# Reading a minibinder interface on ribonuclease M5

A glycine flanked by two glutamines marks this site on ribonuclease M5 from Breznakia. It sits in a loop near helices bearing methionine, leucine, tyrosine and charged side chains. The target chain may represent just one domain of the enzyme.

Target sequence: MLKIKEIIVVEGKHDTAKLKQYFDVDTIETNGYNLSKQTIRQIQQANTTRGVILFLDPDHVGERIRRVINEQIPNLKNAFIEKSKSRTSKKVGIEHANEKDLLDALEHVVSFTQTDTTTLSMEQFLSLGLQGQSDSAARRQTIANAFHLGKCNAKTLYKRINMVGLTYTQVAEIIEDTHG

Starting binder, 73 residues: SEAEKMGLEEDEEQFYDEIMKIFYRAKTEEEARSILRWILKQVSGSKRYQAIARAAFQDFLPILKERQALRAQ

In silico complex, binder last:
Amino acid sequence: MLKIKEIIVVEGKHDTAKLKQYFDVDTIETNGYNLSKQTIRQIQQANTTRGVILFLDPDHVGERIRRVINEQIPNLKNAFIEKSKSRTSKKVGIEHANEKDLLDALEHVVSFTQTDTTTLSMEQFLSLGLQGQSDSAARRQTIANAFHLGKCNAKTLYKRINMVGLTYTQVAEIIEDTHG
Amino acid sequence: SEAEKMGLEEDEEQFYDEIMKIFYRAKTEEEARSILRWILKQVSGSKRYQAIARAAFQDFLPILKERQALRAQ
Repeated sequence: MLKIKEIIVVEGKHDTAKLKQYFDVDTIETNGYNLSKQTIRQIQQANTTRGVILFLDPDHVGERIRRVINEQIPNLKNAFIEKSKSRTSKKVGIEHANEKDLLDALEHVVSFTQTDTTTLSMEQFLSLGLQGQSDSAARRQTIANAFHLGKCNAKTLYKRINMVGLTYTQVAEIIEDTHG
Repeated sequence: SEAEKMGLEEDEEQFYDEIMKIFYRAKTEEEARSILRWILKQVSGSKRYQAIARAAFQDFLPILKERQALRAQ
């Protein structure tokens, strides 16, 4: 069974149970989007010792929790899974994902920082057709998938590109290969 | 402002704020109009974003004229 060094932050006990089915892992559970100060301190402490991976449900609640935590604690690792790989006909969540998709998400860990250093300008973002064109949503999906940035609208994609430090050249190459 | 009248959503507010930074580089009205034409081309697939770009241009013009008047003194 694969042992994971980092503490994984998940939404609840069913997510923990799912991960422990396939991995030797320790978790911190947020238990919804009303995060306590105690939970935030636990995450801070875990990050100073073992490191932390945020691995939250690919829905509006999970993305809000992720944003709140990243705003308060710098340099956390973030893992993402596509909604299509984490749902049944009635439910959405990491607890519904298979082992392969969980492993793929965790191997593609992305760190976010609090420092806003622009590596892709708004001019460049627009010139790549990522906002304001009829196919902009398809182009955004392509970039989000290629760099494992999760569910992104234009605002979120622009921010995450710059948080990760992706350059015009890196993004342009992917756009040219797919939408050329 | 013209933009306030449009009731912008979060991603539209971000777009407006970022293109205003681009307009702020313009030193003349001709430069500002060139910037507007370029932006309108980049967002040609959305009447909404084109309207926001035009509103941003209109919001910028008084700022530019004030800056030009100050430099003329």

All structures and binding changes here are computational predictions, and none was observed experimentally. A script chose the mutations, and each variant was compared with its parent, the best design up to that point. Residues numbered above 100 belong to the target, and lower numbers belong to the binder unless stated otherwise.

## 1. Glu18→Ile and Ile22→Arg

On the binder's second helix, Glu18 lay against the target's Met122 and Tyr158, while Ile22 rested on Glu123. The pair of mutations probably left the binder holding the target far less tightly, according to the prediction, so the starting design stayed.

No reliable pose emerged. Arginine near Glu123 looked attractive on charge alone, but its length may have fitted poorly. Either mutation could have been responsible.

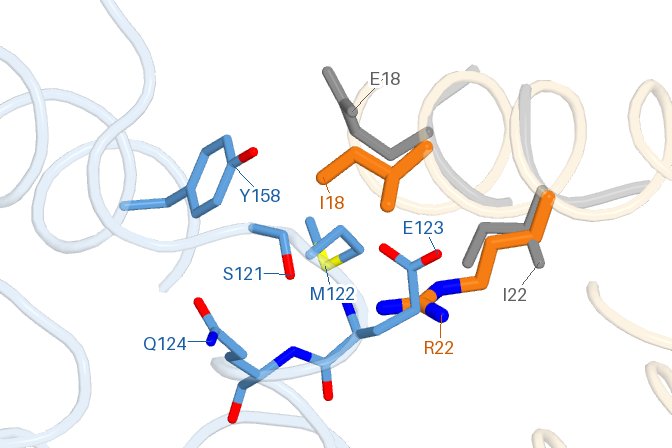
Glu18→Ile and Ile22→Arg laid onto the parent's pose near Met122, Glu123 and Tyr158, with old side chains in gray, new ones in orange and target residues in blue. Throughout, dashed lines are the polar contacts of just the one model drawn; the text goes by what most predictions agree on, which may be fewer bonds.

## 2. Glu10→Asp and Glu18→Phe

Glu10, earlier on that helix, formed a salt bridge with Lys155, and Glu18 touched Met122 and Tyr158. Per the model, these mutations probably lowered affinity sharply, and they were discarded.

Asp10, shorter by a methylene, only grazed Lys155. Phe18 met Met122 but not Tyr158. Both positions lost something, so the blame could not be divided.

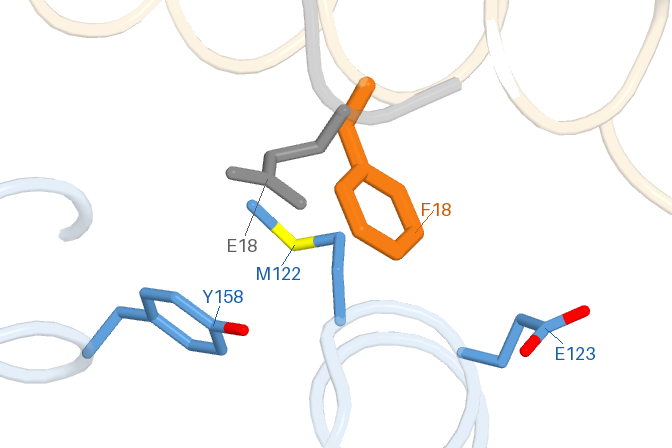
Glu18→Phe beside target Met122, Glu123 and Tyr158.

## 3. Val43→Pro and Tyr49→Lys

Val43, at the end of the third helix, sat against Gly132. Tyr49, in the fourth, hydrogen-bonded to Gln131 and covered both it and Gly132. The variant's predicted affinity came out far behind the parent's, and the parent was retained.

The model could not place this binder with confidence. Proline may have distorted the backbone facing the target loop, or lysine may have been a poor substitute for a flat ring.

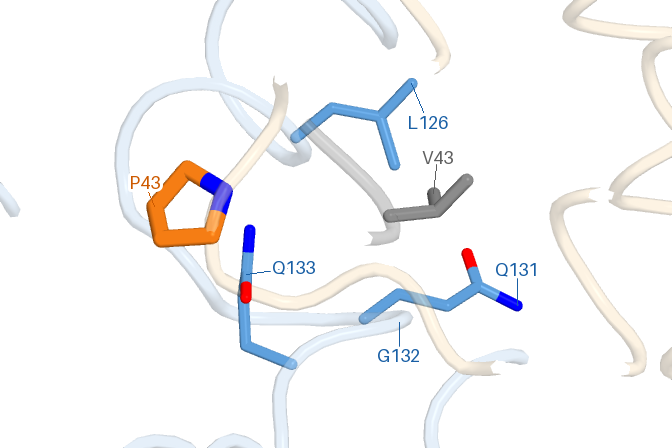
Val43→Pro laid onto the parent's pose near target Gln131, Gly132 and Gln133.

## 4. Gln42→Asn

Gln42, in the third helix, leaned on Leu126 and made a hydrogen bond involving backbone with Gln133. With asparagine in its place, predicted binding went up, and this variant became the parent.

Asn42 made the same contacts, so they did not explain the gain. Possibly the shorter amide fitted with less strain or had less flexibility to give up on binding.

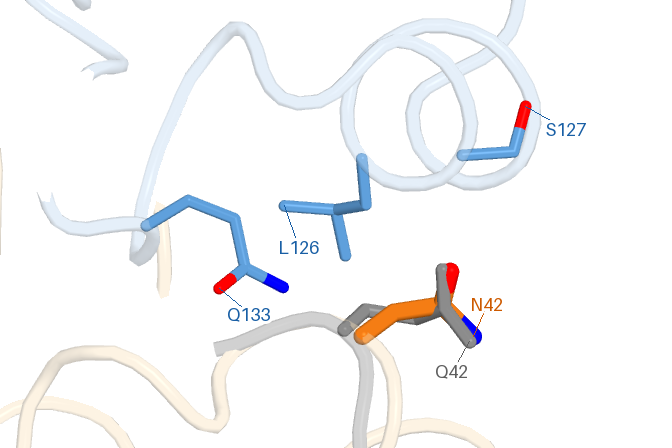
Gln42→Asn beside target Leu126, Ser127 and Gln133.

## 5. Tyr49→Phe

This mutation removed the hydroxyl from Tyr49, which had hydrogen-bonded to Gln131 and lain over Gln131 and Gly132. It probably left the binder gripping the target about as tightly in the model, and the parent kept its tyrosine.

Phe49 still rested on Gln131 but lost the hydrogen bond and the Gly132 contact, while Gln14 picked up contact with Tyr158. The hydroxyl seemed dispensable as long as a ring remained.

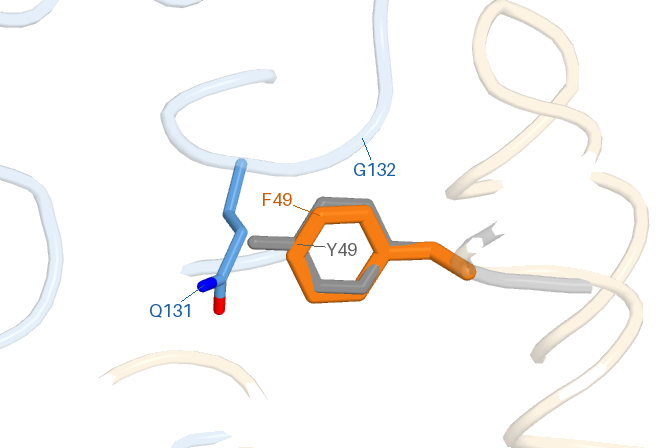
Tyr49→Phe beside target Gln131 and Gly132.

## 6. Glu10→Arg

Here the charge was reversed on Glu10, the salt-bridge partner of Lys155. Per the model, this probably cut affinity severely, and the mutation was dropped.

The variant had no dependable pose. The likeliest reading was that a long, positive side chain next to Lys155 replaced attraction with repulsion.

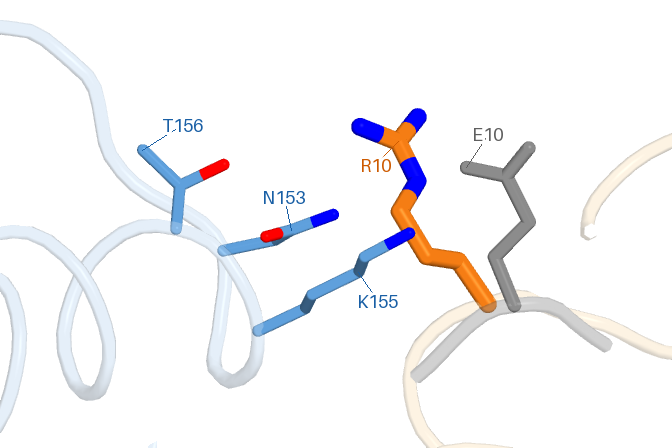
Glu10→Arg laid onto the parent's pose near target Asn153, Lys155 and Thr156.

## 7. Val43→Glu

Val43 offered a small nonpolar surface to Gly132. The computed affinity of the glutamate variant fell well short of the parent's, so valine stayed.

The binder docked differently, with Glu43 hydrogen-bonding to the target's Tyr33 and His60 and lying against the latter. A carboxylate probably suited the close approach to Gly132 poorly, since it would have had to shed water with no positive partner there. New hydrogen bonds in another pose were no sign of progress.

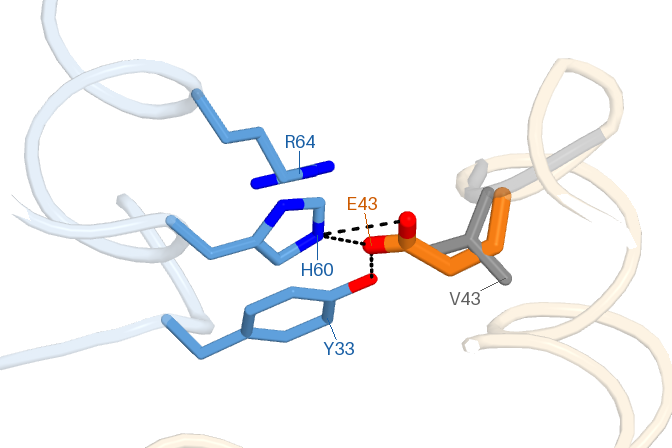
Val43→Glu near the target's Tyr33, His60 and Arg64, with the parent laid onto the variant's pose.

## 8. Lys27→Glu and Phe57→Tyr

Neither Lys27, in a binder loop, nor Phe57, in the fourth helix, had lasting contact with the target. With both mutations applied, predicted binding stayed roughly flat, and the parent was unchanged.

The new residues also stayed clear of the target, which probably explained why even a charge reversal mattered so little.

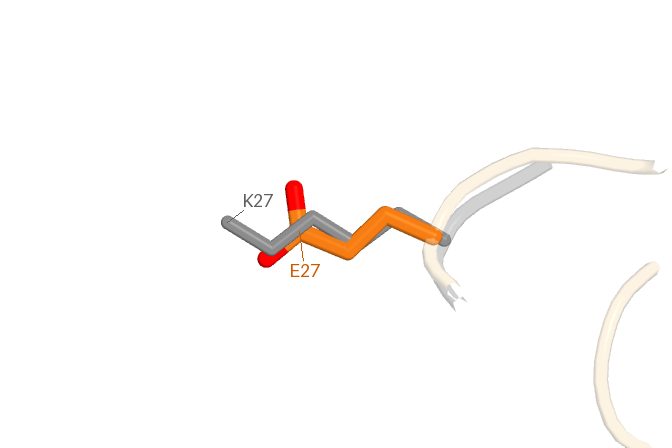
Lys27→Glu, with no target residue near enough to be drawn.

## 9. Gln14→Asp and Ile22→His

Gln14, on the second helix, lay against Lys155 and hydrogen-bonded to its backbone, while Ile22 touched Glu123. Together these mutations probably left the binder much weaker in the prediction, and neither was kept.

No trustworthy pose was found. Aspartate is shorter than glutamine and normally cannot donate a side-chain hydrogen bond, while histidine changed both shape and polarity at position 22. Their effects could not be separated.

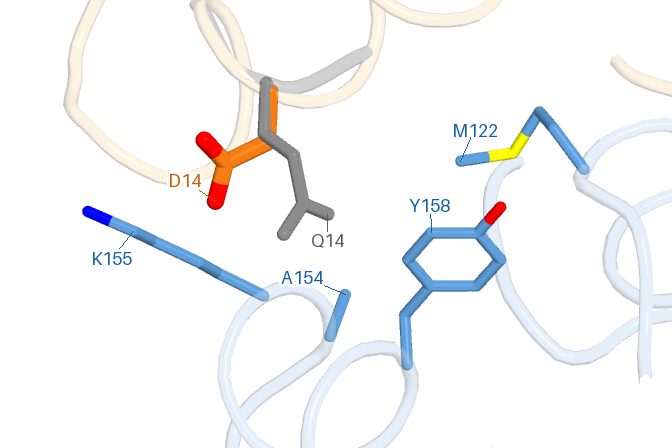
Gln14→Asp laid onto the parent's pose near target Met122, Ala154, Lys155 and Tyr158.

## 10. Glu13→Gln and Gln14→Phe

Glu13 had no persistent target contact, whereas its neighbor Gln14 touched Lys155 and hydrogen-bonded to its backbone. Per the model, these mutations probably boosted affinity greatly, and both passed into the new parent.

Phe14 nestled among Met122, Gln131, Ala154, Lys155 and Tyr158. Glu10 gained a hydrogen bond to Asn153 and packing against Lys155, and Asp11 gained a backbone-mediated hydrogen bond with Gln131, although Glu18 lost Tyr158. The ring plausibly filled a largely nonpolar hollow and seated the helix better. Gln13 still made no steady contact, but a contribution from it could not be excluded.

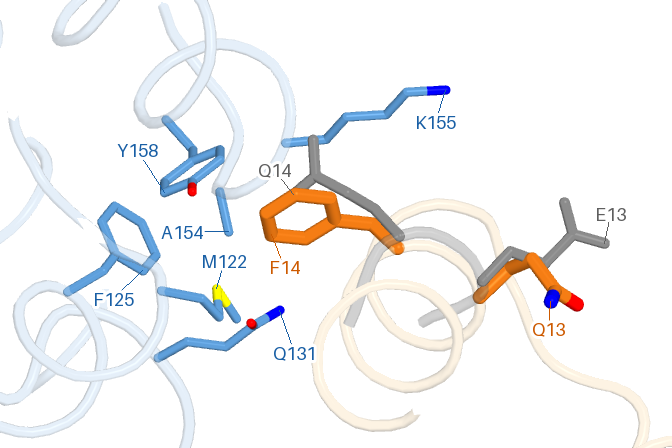
Gln14→Phe and Glu13→Gln, with target Met122, Phe125, Gln131, Ala154, Lys155 and Tyr158.

## 11. Arg25→Lys

Arg25, late in the second helix, formed a salt bridge with Glu123. The lysine variant's predicted affinity came out about even with the parent's, and arginine was retained.

Lys25 made the same salt bridge, suggesting that either long, positive side chain could serve here.

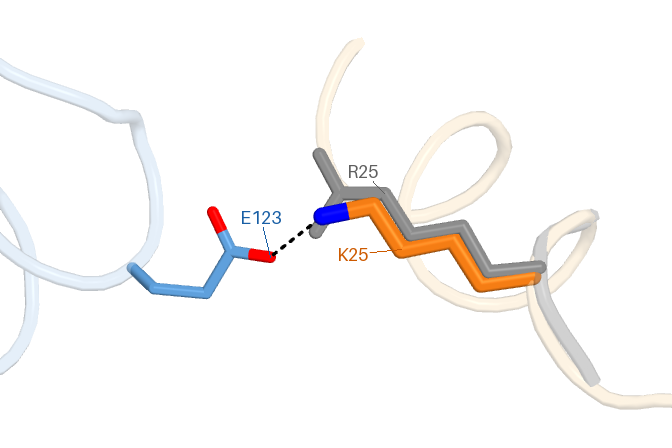
Arg25→Lys beside target Glu123.

## 12. Asp11→Leu

Asp11, on the second helix, hydrogen-bonded to Asn153 and to the backbone of Ala154 and Lys155. It also nestled against Asn153 and Ala154 and had its backbone-mediated bond with Gln131. With leucine there, modelled binding went down, so aspartate stayed.

Leu11 touched Asn153 and Lys155 but made none of those hydrogen bonds. Glu10 lost its bond to Asn153 and Phe14 lost Gln131 and Ala154, though Lys41 gained a backbone hydrogen bond with Gln133. Aspartate probably capped the exposed backbone NH groups at the start of the target helix, which a hydrocarbon cannot do.

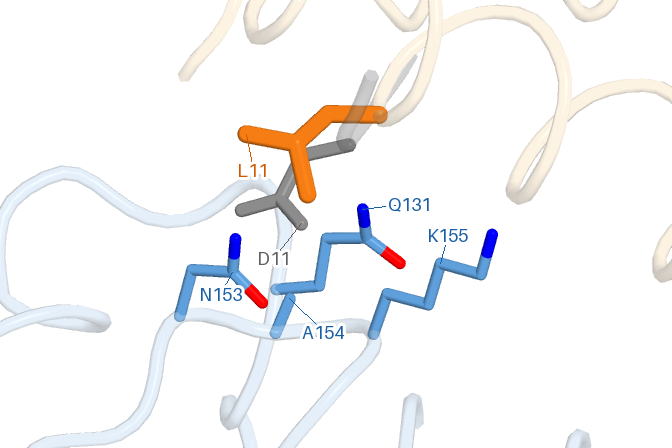
Asp11→Leu beside target Gln131, Asn153, Ala154 and Lys155.

## 13. Asp11→Ile and Ile22→Arg

Asp11 held the hydrogen-bond network around Asn153, and Ile22 now rested on Met122 as well as Glu123. The model indicated that these mutations probably left binding far weaker, and the parent stood.

No convincing pose formed. Like leucine, isoleucine could not supply aspartate's side-chain hydrogen bonds. Arg22 had also appeared in variant 1, making it suspect, though it was never tested alone.

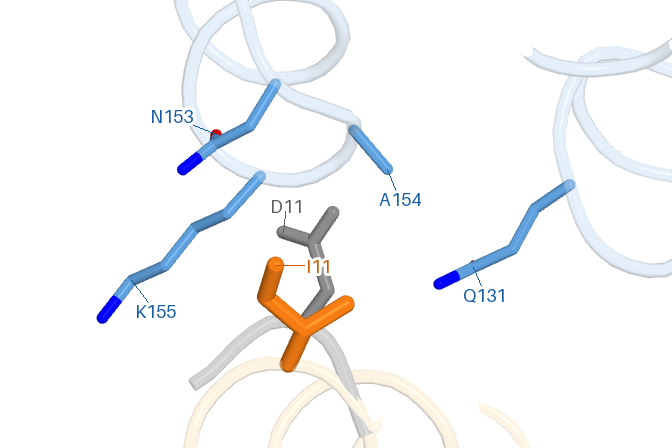
Asp11→Ile near target Gln131, Asn153, Ala154 and Lys155.

## 14. Glu10→Asp and Ile22→Phe

Glu10 hydrogen-bonded to Asn153 and both touched and ion-paired with Lys155, while Ile22 lay on Met122 and Glu123. Per the model, the combination probably did little to affinity, and it was not carried forward.

Asp10 lost steady contact with the target, and Phe14 slipped away from Gln131. Phe22 kept isoleucine's partners and also reached Leu126. The extra packing may have offset the losses, or the salt bridge may have mattered little in this parent.

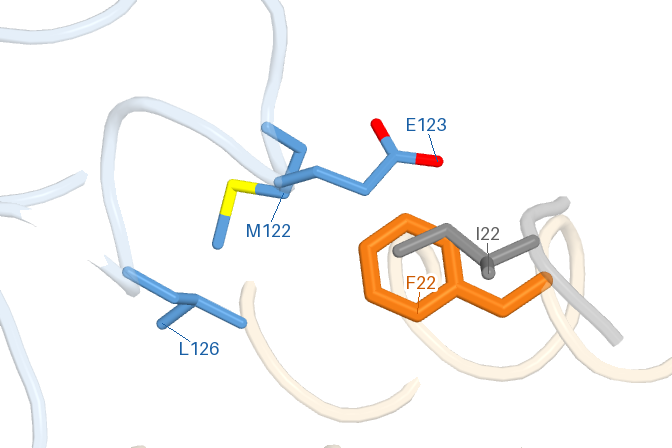
Ile22→Phe beside target Met122, Glu123 and Leu126.

## 15. Glu18→Leu and Asn42→Gln

Glu18 touched Met122, and Asn42 rested on Leu126 with a backbone-mediated hydrogen bond to Gln133. This variant's predicted affinity trailed the parent's by a wide margin, and it was set aside.

Leu18 reached Met122 and Leu126, and Lys21 also met Met122. However, Gln42 lost Leu126, and Glu10 lost its hold on Asn153 and Lys155. Undoing variant 4 probably cost something, and the added nonpolar packing may have shifted the helix away from its polar partners.

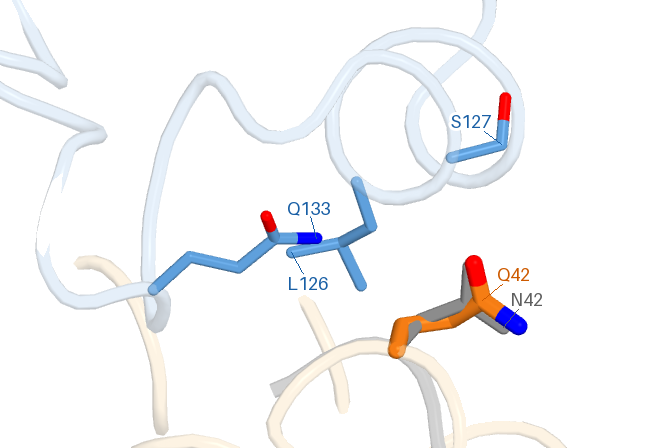
Asn42→Gln beside target Leu126, Ser127 and Gln133.

## 16. Phe14→Leu

Phe14 sat among Met122, Gln131, Ala154, Lys155 and Tyr158. When leucine replaced it, computed binding went down steeply, so phenylalanine remained.

Leu14 kept Met122, Lys155 and Tyr158 but missed Gln131 and Ala154. Glu10 and Asp11 lost their hydrogen bonds to Asn153, and Asp11 also lost its bond with Gln131. Hydrophobicity alone was apparently insufficient: the broader ring seemed to fill the hollow and position its polar neighbors too.

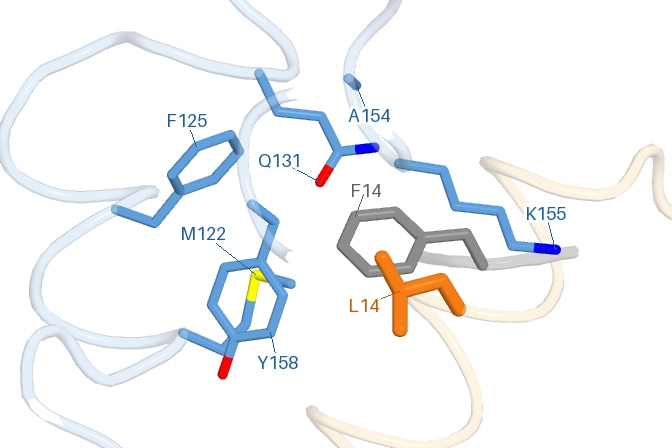
Phe14→Leu among target Met122, Phe125, Gln131, Ala154, Lys155 and Tyr158.

## 17. Phe15→Pro and Ile22→Glu

Phe15, within the second helix, lay on Leu126 and Gln131, while Ile22 touched Met122 and Glu123. In the prediction, these mutations probably left the binder far more loosely attached, and the parent was kept.

The model found no secure pose. Proline removed a ring and could have disrupted the helix, while glutamate put a negative charge beside Glu123. Either might have sufficed.

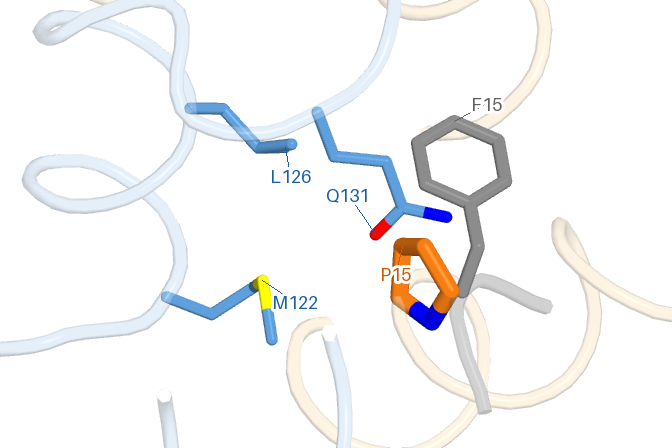
Phe15→Pro laid onto the parent's pose near target Met122, Leu126 and Gln131.

## The resulting design

The best design was variant 10, which differed from the start by Glu13→Gln, Gln14→Phe and Gln42→Asn. It was predicted to bind far better than the starting binder, with a confidently modelled interface.

Final sequence: SEAEKMGLEEDEQFFYDEIMKIFYRAKTEEEARSILRWILKNVSGSKRYQAIARAAFQDFLPILKERQALRAQ

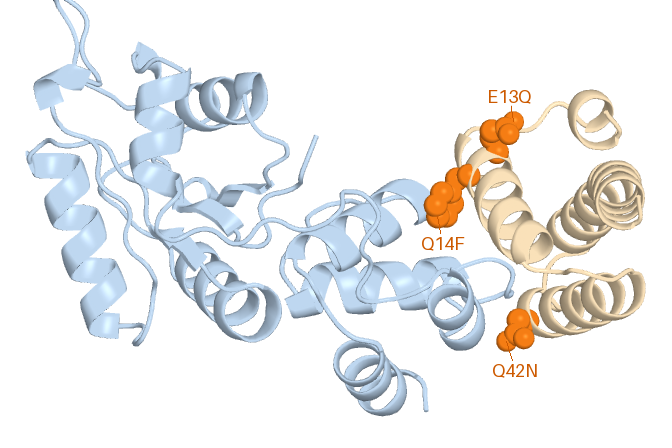
The whole final complex, with the target in pale blue, the binder in pale orange and side chains that differ from the start as orange spheres.

## What this target wants

The predictions favored a phenylalanine at position 14, between Met122, Ala154 and Tyr158, with aspartate at 11 bonding to Asn153 and the neighboring backbone. Leucine was a poorer choice at both. Position 10 suited an acidic residue near Lys155, and position 25 took arginine or lysine opposite Glu123. Phe15, Ile22 and Trp38 supplied nonpolar packing across the Met122–Leu126 face, although none was varied alone.

At the Gln131–Gln133 loop, the model preferred asparagine to glutamine at 42 and valine to glutamate at 43, and accepted either tyrosine or phenylalanine at 49. Ser44, Gly45 and Ser46, never mutated, hydrogen-bonded to this loop, largely through backbone.

The clearest things to avoid were a positive charge at 10 and a negative one at 43. Prolines in the contacting helices, charged or polar residues at 22, and hydrophobic replacements for Glu18 also accompanied large predicted losses, but only in double mutants, so those warnings were less certain.